The binder covers a patch of strands and loops on bacterial elongation factor P, where exposed nonpolar side chains lie among acidic and other polar ones.

Target sequence: MKLKAIQLRKGNIILFNNDLYVLTEVTHITPGKGQAVVQTKMKHIQTGQNAEKRYRPDESVEKAELETRKMEYIYDEGDDLIFMDQETFEQIPMHKEFLGDAIYYLLPNTVVDVNFYKNQPIGVELPLSVDLRVVETEPTLKTATVTSSYKPAVLETGLKVQVPPFIEEGEIVRIDTRDGKYLERVKE

Starting binder, a helical miniprotein of 66 residues: QKKSKKLSKKTKKKLFKKGKKLRKKGRKGEFTEEDKKELEKLLEEAGNDKDLRAFFKWIEKKFVDQ

The predicted pose of the binder on its target:
């Protein structure tokens, strides 16, 4: 969808240099003399690389419209995780490198939002929290005082997290997917 | 006249639901001979559906052929 630059707003996703960018700032500069400009700051939607562009107000800019589908992680095969659309039951592979650190929050049956541009997956949004089993952590020290520090733990997906000292191997913990931090112990 | 047969969305949803139940049993170590027979039936009901067959074959590989 083509827009005039004067119509751009923060949060719009645009095609810039053949890639998708989200606008983080849009400033309309109207000097006393000279032409008005639309100053934009943006981030690459996949890499987060910063970019800036000045547009004339009537300059044509391609706005991207994304489709979001709820998809369930079903199983892994080789270097791919296989996701199933909850409405159509069609499956797509998503490469582990594309998913990056998100793989540490995914178990089979985890439902995510997948963003598509022209039928290509371009991003994954995790649920706010996930429940993961502790596979490795240090035992609680009997000499610990009243205010013992958090200790490292490794979870079933390989995620490394700091947990309270009372957490033991085999327990399930709830993790905030936005920052990877321990929220609470989950009882089975 | 249709030249190919495709499963309805309703049928696909039903079969995937059954497959997910078998996966849950398998992950718990509770996969039985009855579950193996159910998986064989699901593979037959999937016909030529690529997505169903891929999932059911993965279940077979993971929990039957171990």
């Amino acid at each position: 969808m083509k827009l005039k630059a004067i119509q751009l707003r923060k949060g719009n996703i645009i095609l810039f240099n053949n890639d998708l960018y989200v606008l983080t700032e849009v400033t309309h500069i109207t000097p006393g003399k000279g032409q008005a400009v639309v100053q934009t700051k943006m981030k690459h939607i996949q890499t987060g690389q910063n970019a800036e562009k000045r547009y004339r107000p009537d300059e044509s800019v391609e706005k991207a419209e994304l489709e979001t589908r709820k998809m369930e992680y079903i199983y892994d095969e080789g270097d791919d995780l296989i996701f199933m659309d909850q409405e159509t039951f069609e499956q797509i592979p998503m490469h582990k490198e594309f998913l990056g650190d998100a793989i540490y929050y995914l178990l089979p049956n985890t439902v995510v939002d997948v963003n598509f541009y022209k039928n290509q997956p371009i991003g994954v949004e995790l649920p706010l929290s996930v429940d993961l089993r502790v596979v490795e952590t240090e035992p609680t020290l009997k000499t610990a005082t009243v205010t013992s520090s958090y200790k490292p733990a490794v979870l079933e997906t390989g995620l490394k997290v700091q947990v309270p000292p009372f957490i033991e191997e085999g327990e399930i913990v709830r993790i905030d997917t936005r920052d990877g931090k321990y929220l609470e112990r989950v009882k089975e | 006249q249709k030249k190919s047969k495709k499963l309805s969305k309703k049928t696909k949803k039903k079969l995937f639901k059954k497959g997910k139940k078998l996966r849950k049993k398998g992950r718990k170590g509770e996969f039985t001979e009855e579950d193996k027979k159910e998986l064989e039936k699901l593979l037959e009901e999937a016909g030529n559906d690529k997505d169903l067959r891929a999932f059911f074959k993965w279940i077979e590989k993971k929990f039957v052929d171990q």

All structures and binding effects here are computed, and would need confirming by experiment.

In the starting design, the binder's first helix runs from target Phe89, past Met84 and Glu72, to Pro108. Its third helix meets target Gln91, Ile74, Tyr75 and Glu77. Each trial mutates the current lead, the best binder so far, and is compared with it.

Trial 1. Binder Phe55, on the third helix, rests against target Ile74 and Tyr75. What happens on changing phenylalanine 55 to tryptophan?

Result: The predicted effect is strongly negative. No reliable bound arrangement emerges, so contacts cannot explain it; the larger ring may fit poorly in these surroundings.

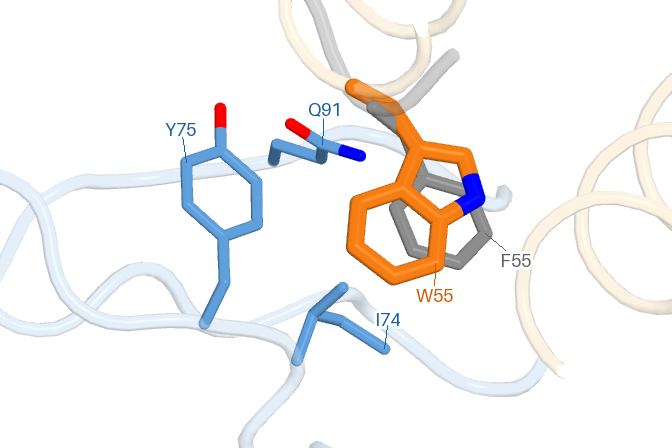
Phenylalanine 55 to tryptophan, with the old side chain gray, the new one orange, and target Ile74, Tyr75 and Gln91 blue. In every panel, a dashed line is a polar contact in that particular model; a bond that most other predictions lack is treated as absent in the text.

Trial 2. On the first helix, binder Phe16 lies against target Met84, Phe89 and Gln91. What about phenylalanine 16 to serine, together with phenylalanine 55 to leucine over target Ile74 and Tyr75?

Result: The pair is expected to hurt greatly, and the binder cannot be placed with confidence. Losing both rings probably removes too much nonpolar surface.

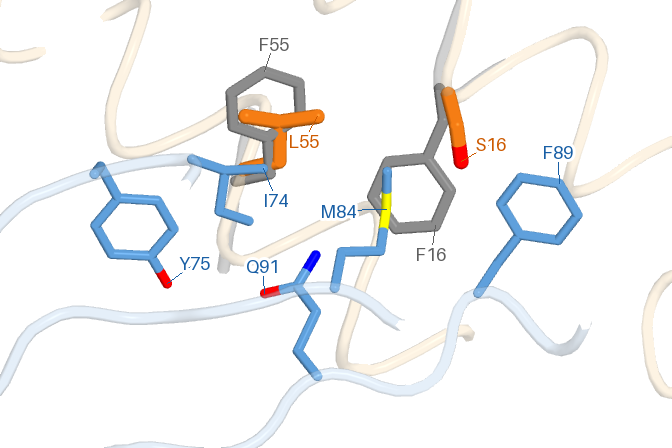
Phenylalanine 16 to serine and phenylalanine 55 to leucine, near target Ile74, Tyr75, Met84 and Phe89.

Trial 3. Binder Lys13 touches target Phe89, while Arg23 hydrogen-bonds to the target's Ile74 backbone and leans on Pro108. How do lysine 13 to methionine and arginine 23 to isoleucine fare, again with phenylalanine 55 to leucine?

Result: They are expected to reduce affinity. The binding geometry is uncertain, and no single mutation can be blamed.

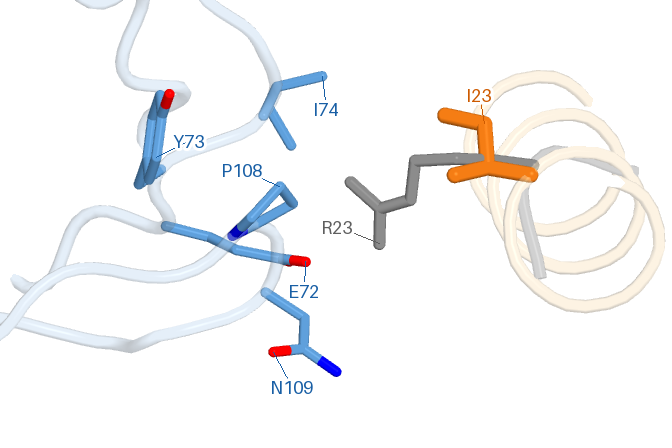
Arginine 23 to isoleucine, overlaid on the earlier pose near target Ile74 and Pro108.

Trial 4. Binder Lys12, like Lys13, touches target Phe89. What if charges are conserved, with lysine 12 to arginine, lysine 13 to arginine and, beside target Ile74, arginine 23 to lysine?

Result: The predicted effect is negative, with no dependable pose to inspect. Side-chain shape may matter here as well as charge.

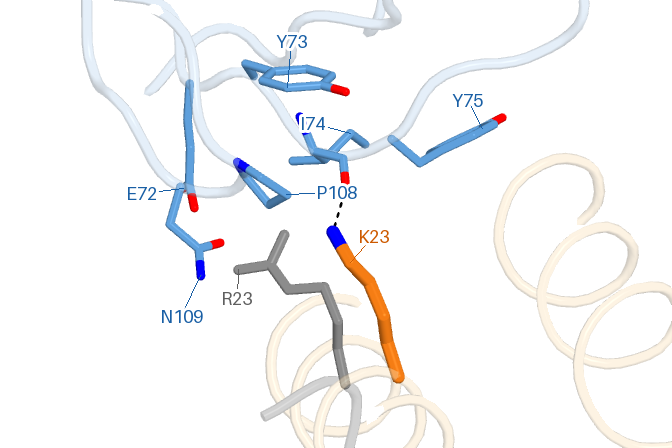
Arginine 23 to lysine, near target Ile74, Pro108 and Asn109.

Trial 5. Binder Lys9 only grazes target Glu87 and Phe89. What comes of lysine 9 to arginine, plus lysine 12 to tryptophan and lysine 13 to aspartate against that same Phe89?

Result: This is expected to hurt badly, so the starting design remains the current lead. The placement is unresolved, though an aspartate could be unwelcome near this acidic loop.

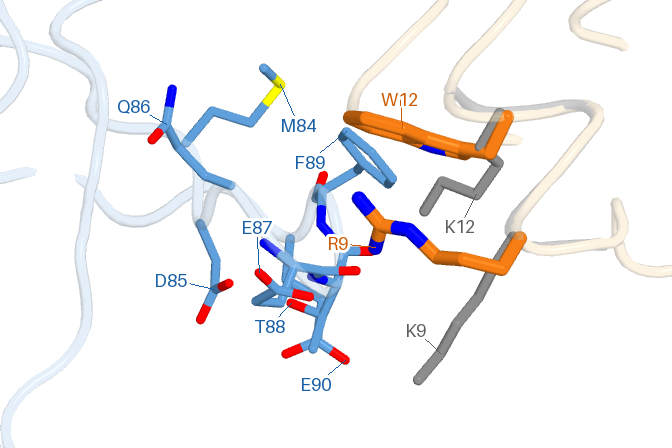
Lysine 9 to arginine and lysine 12 to tryptophan, overlaid on the earlier pose near target Glu87, Thr88 and Phe89.

Trial 6. At the same glancing contact with target Glu87 and Phe89, what does lysine 9 to leucine do alone?

Result: It is expected to help, and is carried forward. Leu9 settles against target Thr88 and Phe89. A branched hydrocarbon probably covers the threonine methyl and the aromatic ring better than a flexible, charged lysine.

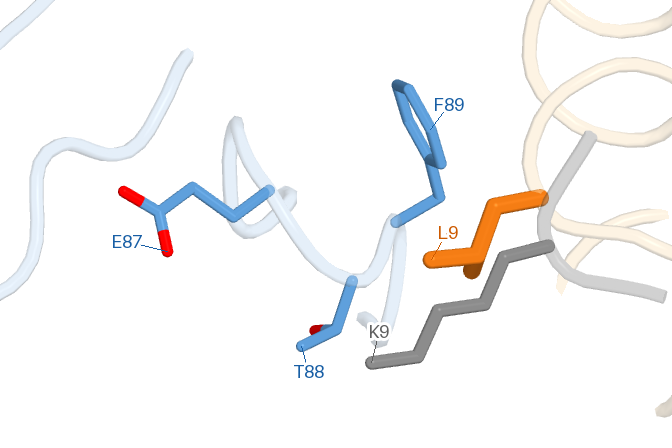
Lysine 9 to leucine, near target Glu87, Thr88 and Phe89.

Trial 7. Binder Arg27 leans on target Pro108, and Trp58 lies on target Tyr75 while hydrogen-bonding to the Asp76 backbone. What follows from arginine 27 to glutamine and tryptophan 58 to tyrosine, with leucine 9 to methionine beside target Thr88 and Phe89?

Result: Affinity is expected to fall sharply. Met9 keeps the leucine's partners, but Gln27 merely brushes target Pro108 and Asn109, and Tyr58 retains Tyr75 without the backbone bond. The losses at 27 and 58 are the likelier causes.

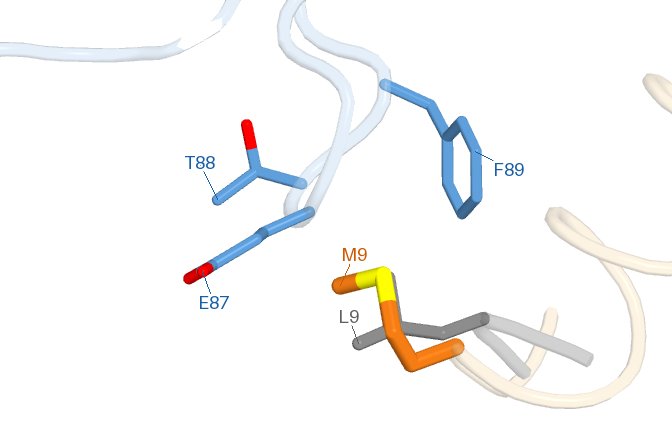
Leucine 9 to methionine, near target Glu87, Thr88 and Phe89.

Trial 8. Binder Lys20, on the first helix, forms a salt bridge with target Glu72. What is the effect of lysine 20 to glutamate?

Result: The predicted effect is strongly negative. Glu20 puts a negative charge close to Glu72, presumably turning attraction into repulsion.

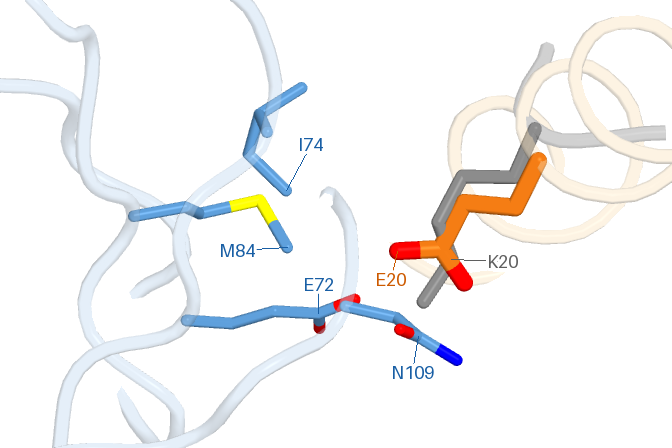
Lysine 20 to glutamate, near target Glu72 and Asn109.

Trial 9. Neither Lys24 on the binder's first helix nor Leu52 on its third steadily touches the target. What about lysine 24 to glutamine with leucine 52 to tryptophan?

Result: The pair is expected to enhance affinity, and both join the current lead. Trp52 reaches target Met84, while Gln24 still lacks a steady partner. Binder Phe16 trades target Gln91 for Glu72 and Ile74, Arg27 gains a salt bridge to target Glu156, and Phe55 leaves Ile74. The large ring plausibly fills a gap over the methionine, though it is not tested alone.

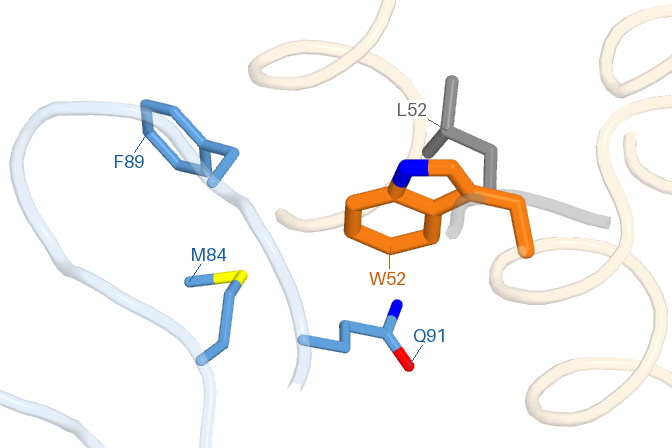
Leucine 52 to tryptophan, near target Met84, Phe89 and Gln91.

Trial 10. Binder Arg23 still holds the target's Ile74 backbone and Pro108, Phe55 now touches only Tyr75, and Glu34 on the second helix has no steady target contact. How do arginine 23 to serine, glutamate 34 to alanine and phenylalanine 55 to tryptophan fare?

Result: The predicted effect is positive, and all three are kept. Trp55 spans target Ile74, Tyr75 and Met84, while Ser23 hardly reaches Ile74. Binder Lys20 now lies against target Glu72 and Asn109, and Gln24 against Asn109; Phe16 releases Ile74, and Arg27 loses Glu156.

The same tryptophan is expected to hurt in trial 1, so its value probably depends on its neighbors. Trp52 or the smaller Ser23 may let it sit differently.

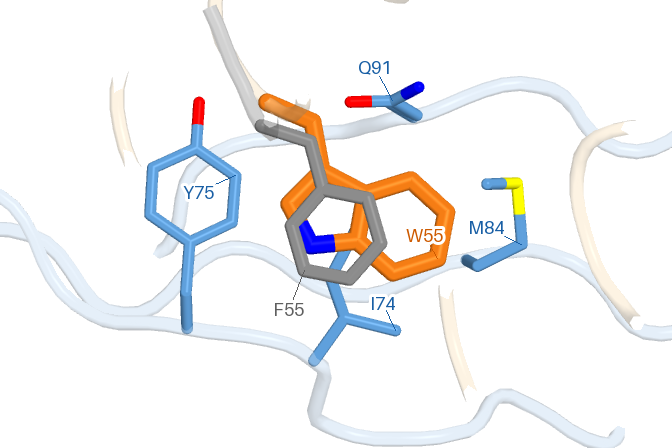
Phenylalanine 55 to tryptophan, near target Ile74, Tyr75 and Met84.

Trial 11. Binder Lys20 pairs with target Glu72 and touches Asn109, whereas Phe31, in a binder loop, makes no lasting target contact. What do lysine 20 to arginine and phenylalanine 31 to methionine bring?

Result: The predicted effect is neutral, and the current lead stands. Arg20 keeps the salt bridge. Binder Arg27 shifts its hydrogen bonding from the target's Ile74 backbone to the Pro108 backbone and Asn109. Binder Trp58 loses its bond to Asp76, and Lys61 its salt bridge to target Glu77.

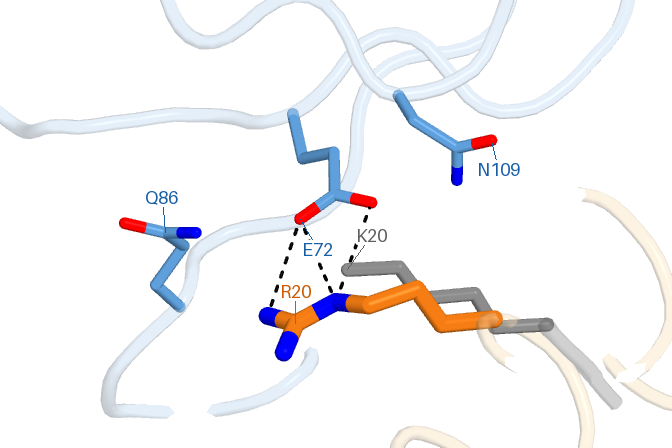
Lysine 20 to arginine, near target Glu72, Gln86 and Asn109.

Trial 12. What does lysine 20 to arginine, opposite target Glu72, do by itself?

Result: Predicted affinity is about unchanged, and the mutation is not kept. The Glu72 bridge persists, although binder Arg27, Trp58 and Lys61 lose their polar links to target Ile74, Asp76 and Glu77. Either positive side chain seems adequate.

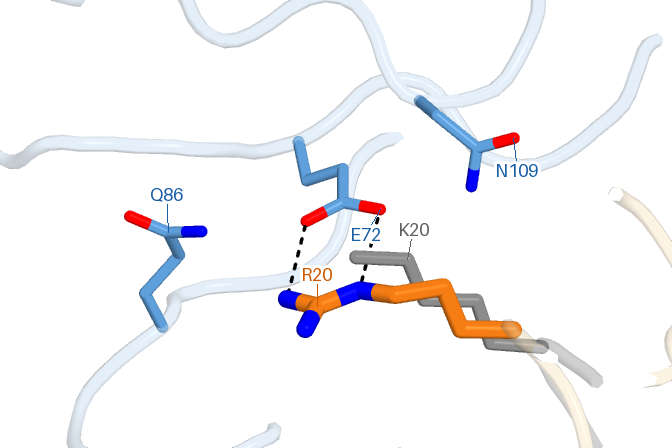
Lysine 20 to arginine alone, with target Glu72, Gln86 and Asn109.

Trial 13. Binder Leu9 covers target Thr88 and Phe89, Ser23 skims Ile74, and Arg27 engages the Ile74 backbone and Pro108. What happens with leucine 9 to isoleucine, serine 23 to proline and arginine 27 to lysine?

Result: The set is expected neither to help nor to hurt, and is left behind. Ile9 keeps the same partners, suggesting that another branched hydrocarbon serves. Pro23 has no stable contact, and Lys27 just grazes target Glu156. Binder Phe16 regains Ile74, while Lys20 and Gln24 lose packing around Asn109.

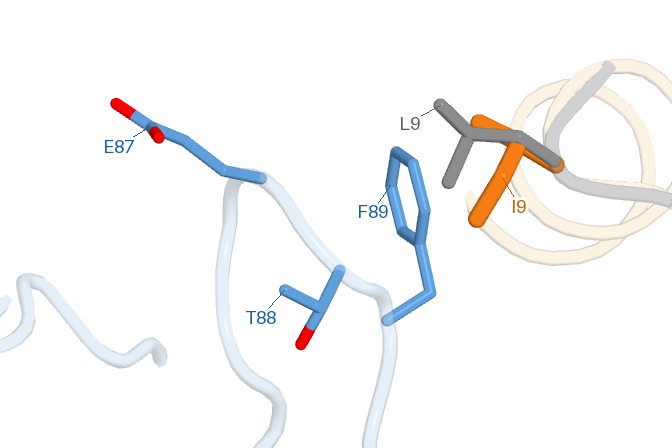
Leucine 9 to isoleucine, near target Glu87, Thr88 and Phe89.

Trial 14. Binder Lys18 has no regular target partner. What if lysine 18 to arginine accompanies lysine 20 to arginine at target Glu72?

Result: Little change is predicted, and the current lead stays. Arg18 remains unengaged, Arg20 bridges to Glu72, and the other polar contacts rearrange as in trial 11. Position 18 probably contributes little directly.

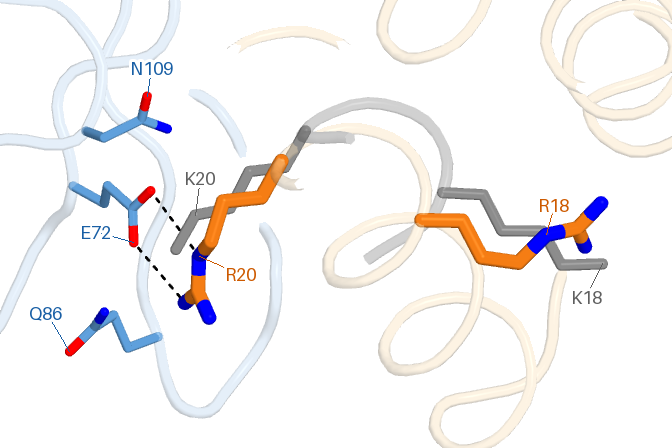
Lysine 18 to arginine and lysine 20 to arginine, with target Glu72, Gln86 and Asn109.

Trial 15. Binder Lys12 touches target Phe89, Phe16 sits on Glu72, Met84 and Phe89, and Asp51 meets Gln91. How do lysine 12 to arginine, phenylalanine 16 to arginine and aspartate 51 to asparagine fare?

Result: The predicted effect is roughly neutral, so none is adopted. Arg16 still covers target Met84 and Phe89 and adds a salt bridge to Glu72, which may offset the lost ring. Arg12 adds a hydrogen bond to the target's Thr88 backbone, Asn51 keeps Gln91, and binder Lys6 pairs with target Glu90. Binder Lys20 and Gln24 lose some packing.

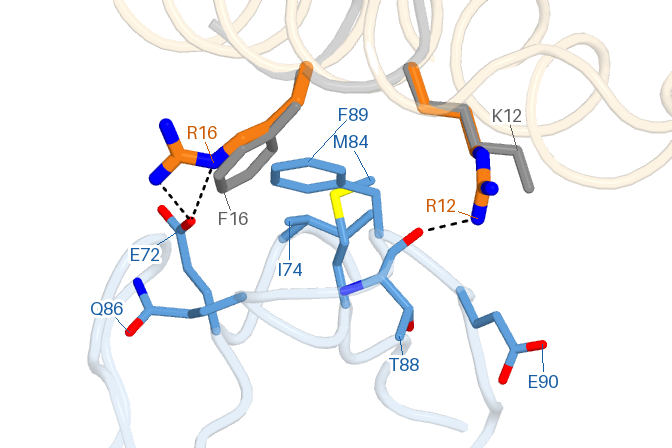
Phenylalanine 16 to arginine and lysine 12 to arginine, near target Glu72, Met84, Thr88 and Phe89.

Trial 16. Binder Lys13 lies along target Phe89, and Gln24 rests on and hydrogen-bonds to target Asn109. What comes of lysine 13 to valine with glutamine 24 to histidine?

Result: They are expected to reduce affinity greatly. The binder shifts, leaving Val13 faintly touching target Val146 and His24 without a steady partner. Binder Leu9 loses Thr88, and Lys20 its packing on Glu72 and Asn109. Either original residue, or both, may help hold the first helix in position.

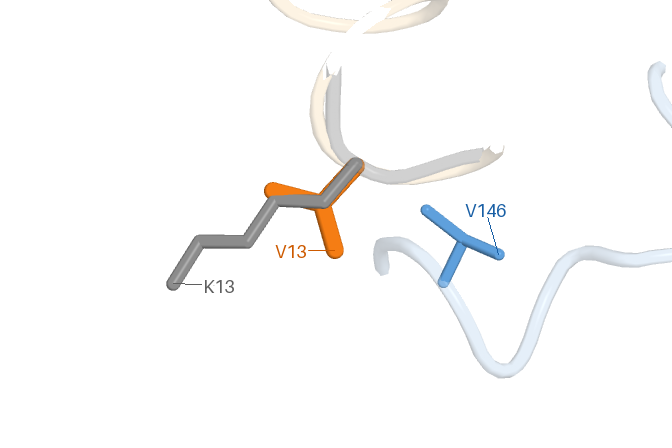
Lysine 13 to valine near target Val146, with the old binder overlaid on the variant's pose.

Trial 17. Binder Phe16 covers target Glu72, Met84 and Phe89, Lys20 bridges to Glu72, and Arg27 holds Ile74 and Pro108. What about phenylalanine 16 to tyrosine, lysine 20 to threonine and arginine 27 to phenylalanine?

Result: Predicted affinity stays about level, and the current lead is retained. Tyr16 keeps the ring's packing and hydrogen-bonds to target Glu72 and Gln86, Thr20 also bonds to Glu72, and Phe27 rests on Pro108. Binder Ser23 gains a bond to Asn109, while the links to target Asp76 and Glu77 disappear. The new hydrogen bonds may compensate for the missing charge at position 20.

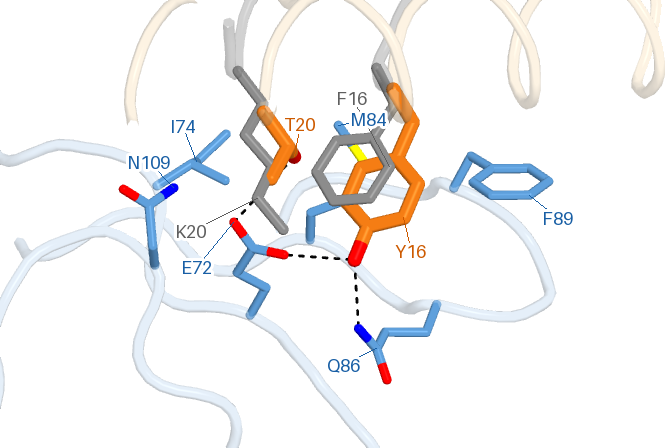
Phenylalanine 16 to tyrosine and lysine 20 to threonine, near target Glu72, Met84, Gln86 and Phe89.

The best design is that of trial 10, predicted to bind far better than the start and with a confidently modelled interface. It carries Leu9, Ser23, Gln24, Ala34, Trp52 and Trp55.

Final sequence: QKKSKKLSLKTKKKLFKKGKKLSQKGRKGEFTEADKKELEKLLEEAGNDKDWRAWFKWIEKKFVDQ

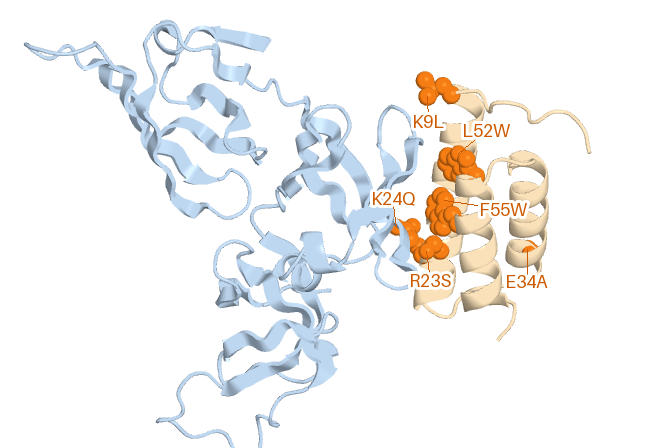
The final complex, with the target pale blue, the binder pale orange and side chains that differ from the start as orange spheres.

The predictions favor broad nonpolar cover of target Ile74, Tyr75, Met84 and Phe89. On the binder's third helix, this comes from tryptophans at 52, 55 and 58, although Trp55 is favored only alongside other mutations. On the first helix, it comes from leucine or isoleucine at 9, long side chains at 12 and 13, and a large residue at 16: phenylalanine or, in the combinations tried, tyrosine or arginine.

Around that core, the predictions favor a partner for target Glu72 at binder position 20, either lysine, arginine or, together with Tyr16 and Phe27, threonine. Binder Gln24 and Arg27 supply hydrogen bonds to target Asn109 and the Ile74 backbone, though the arginine appears replaceable. The clearest thing to avoid is a negative charge at 20. Combinations that shrink both 16 and 55, replace Lys13, or weaken 27 and 58 together are also expected to hurt.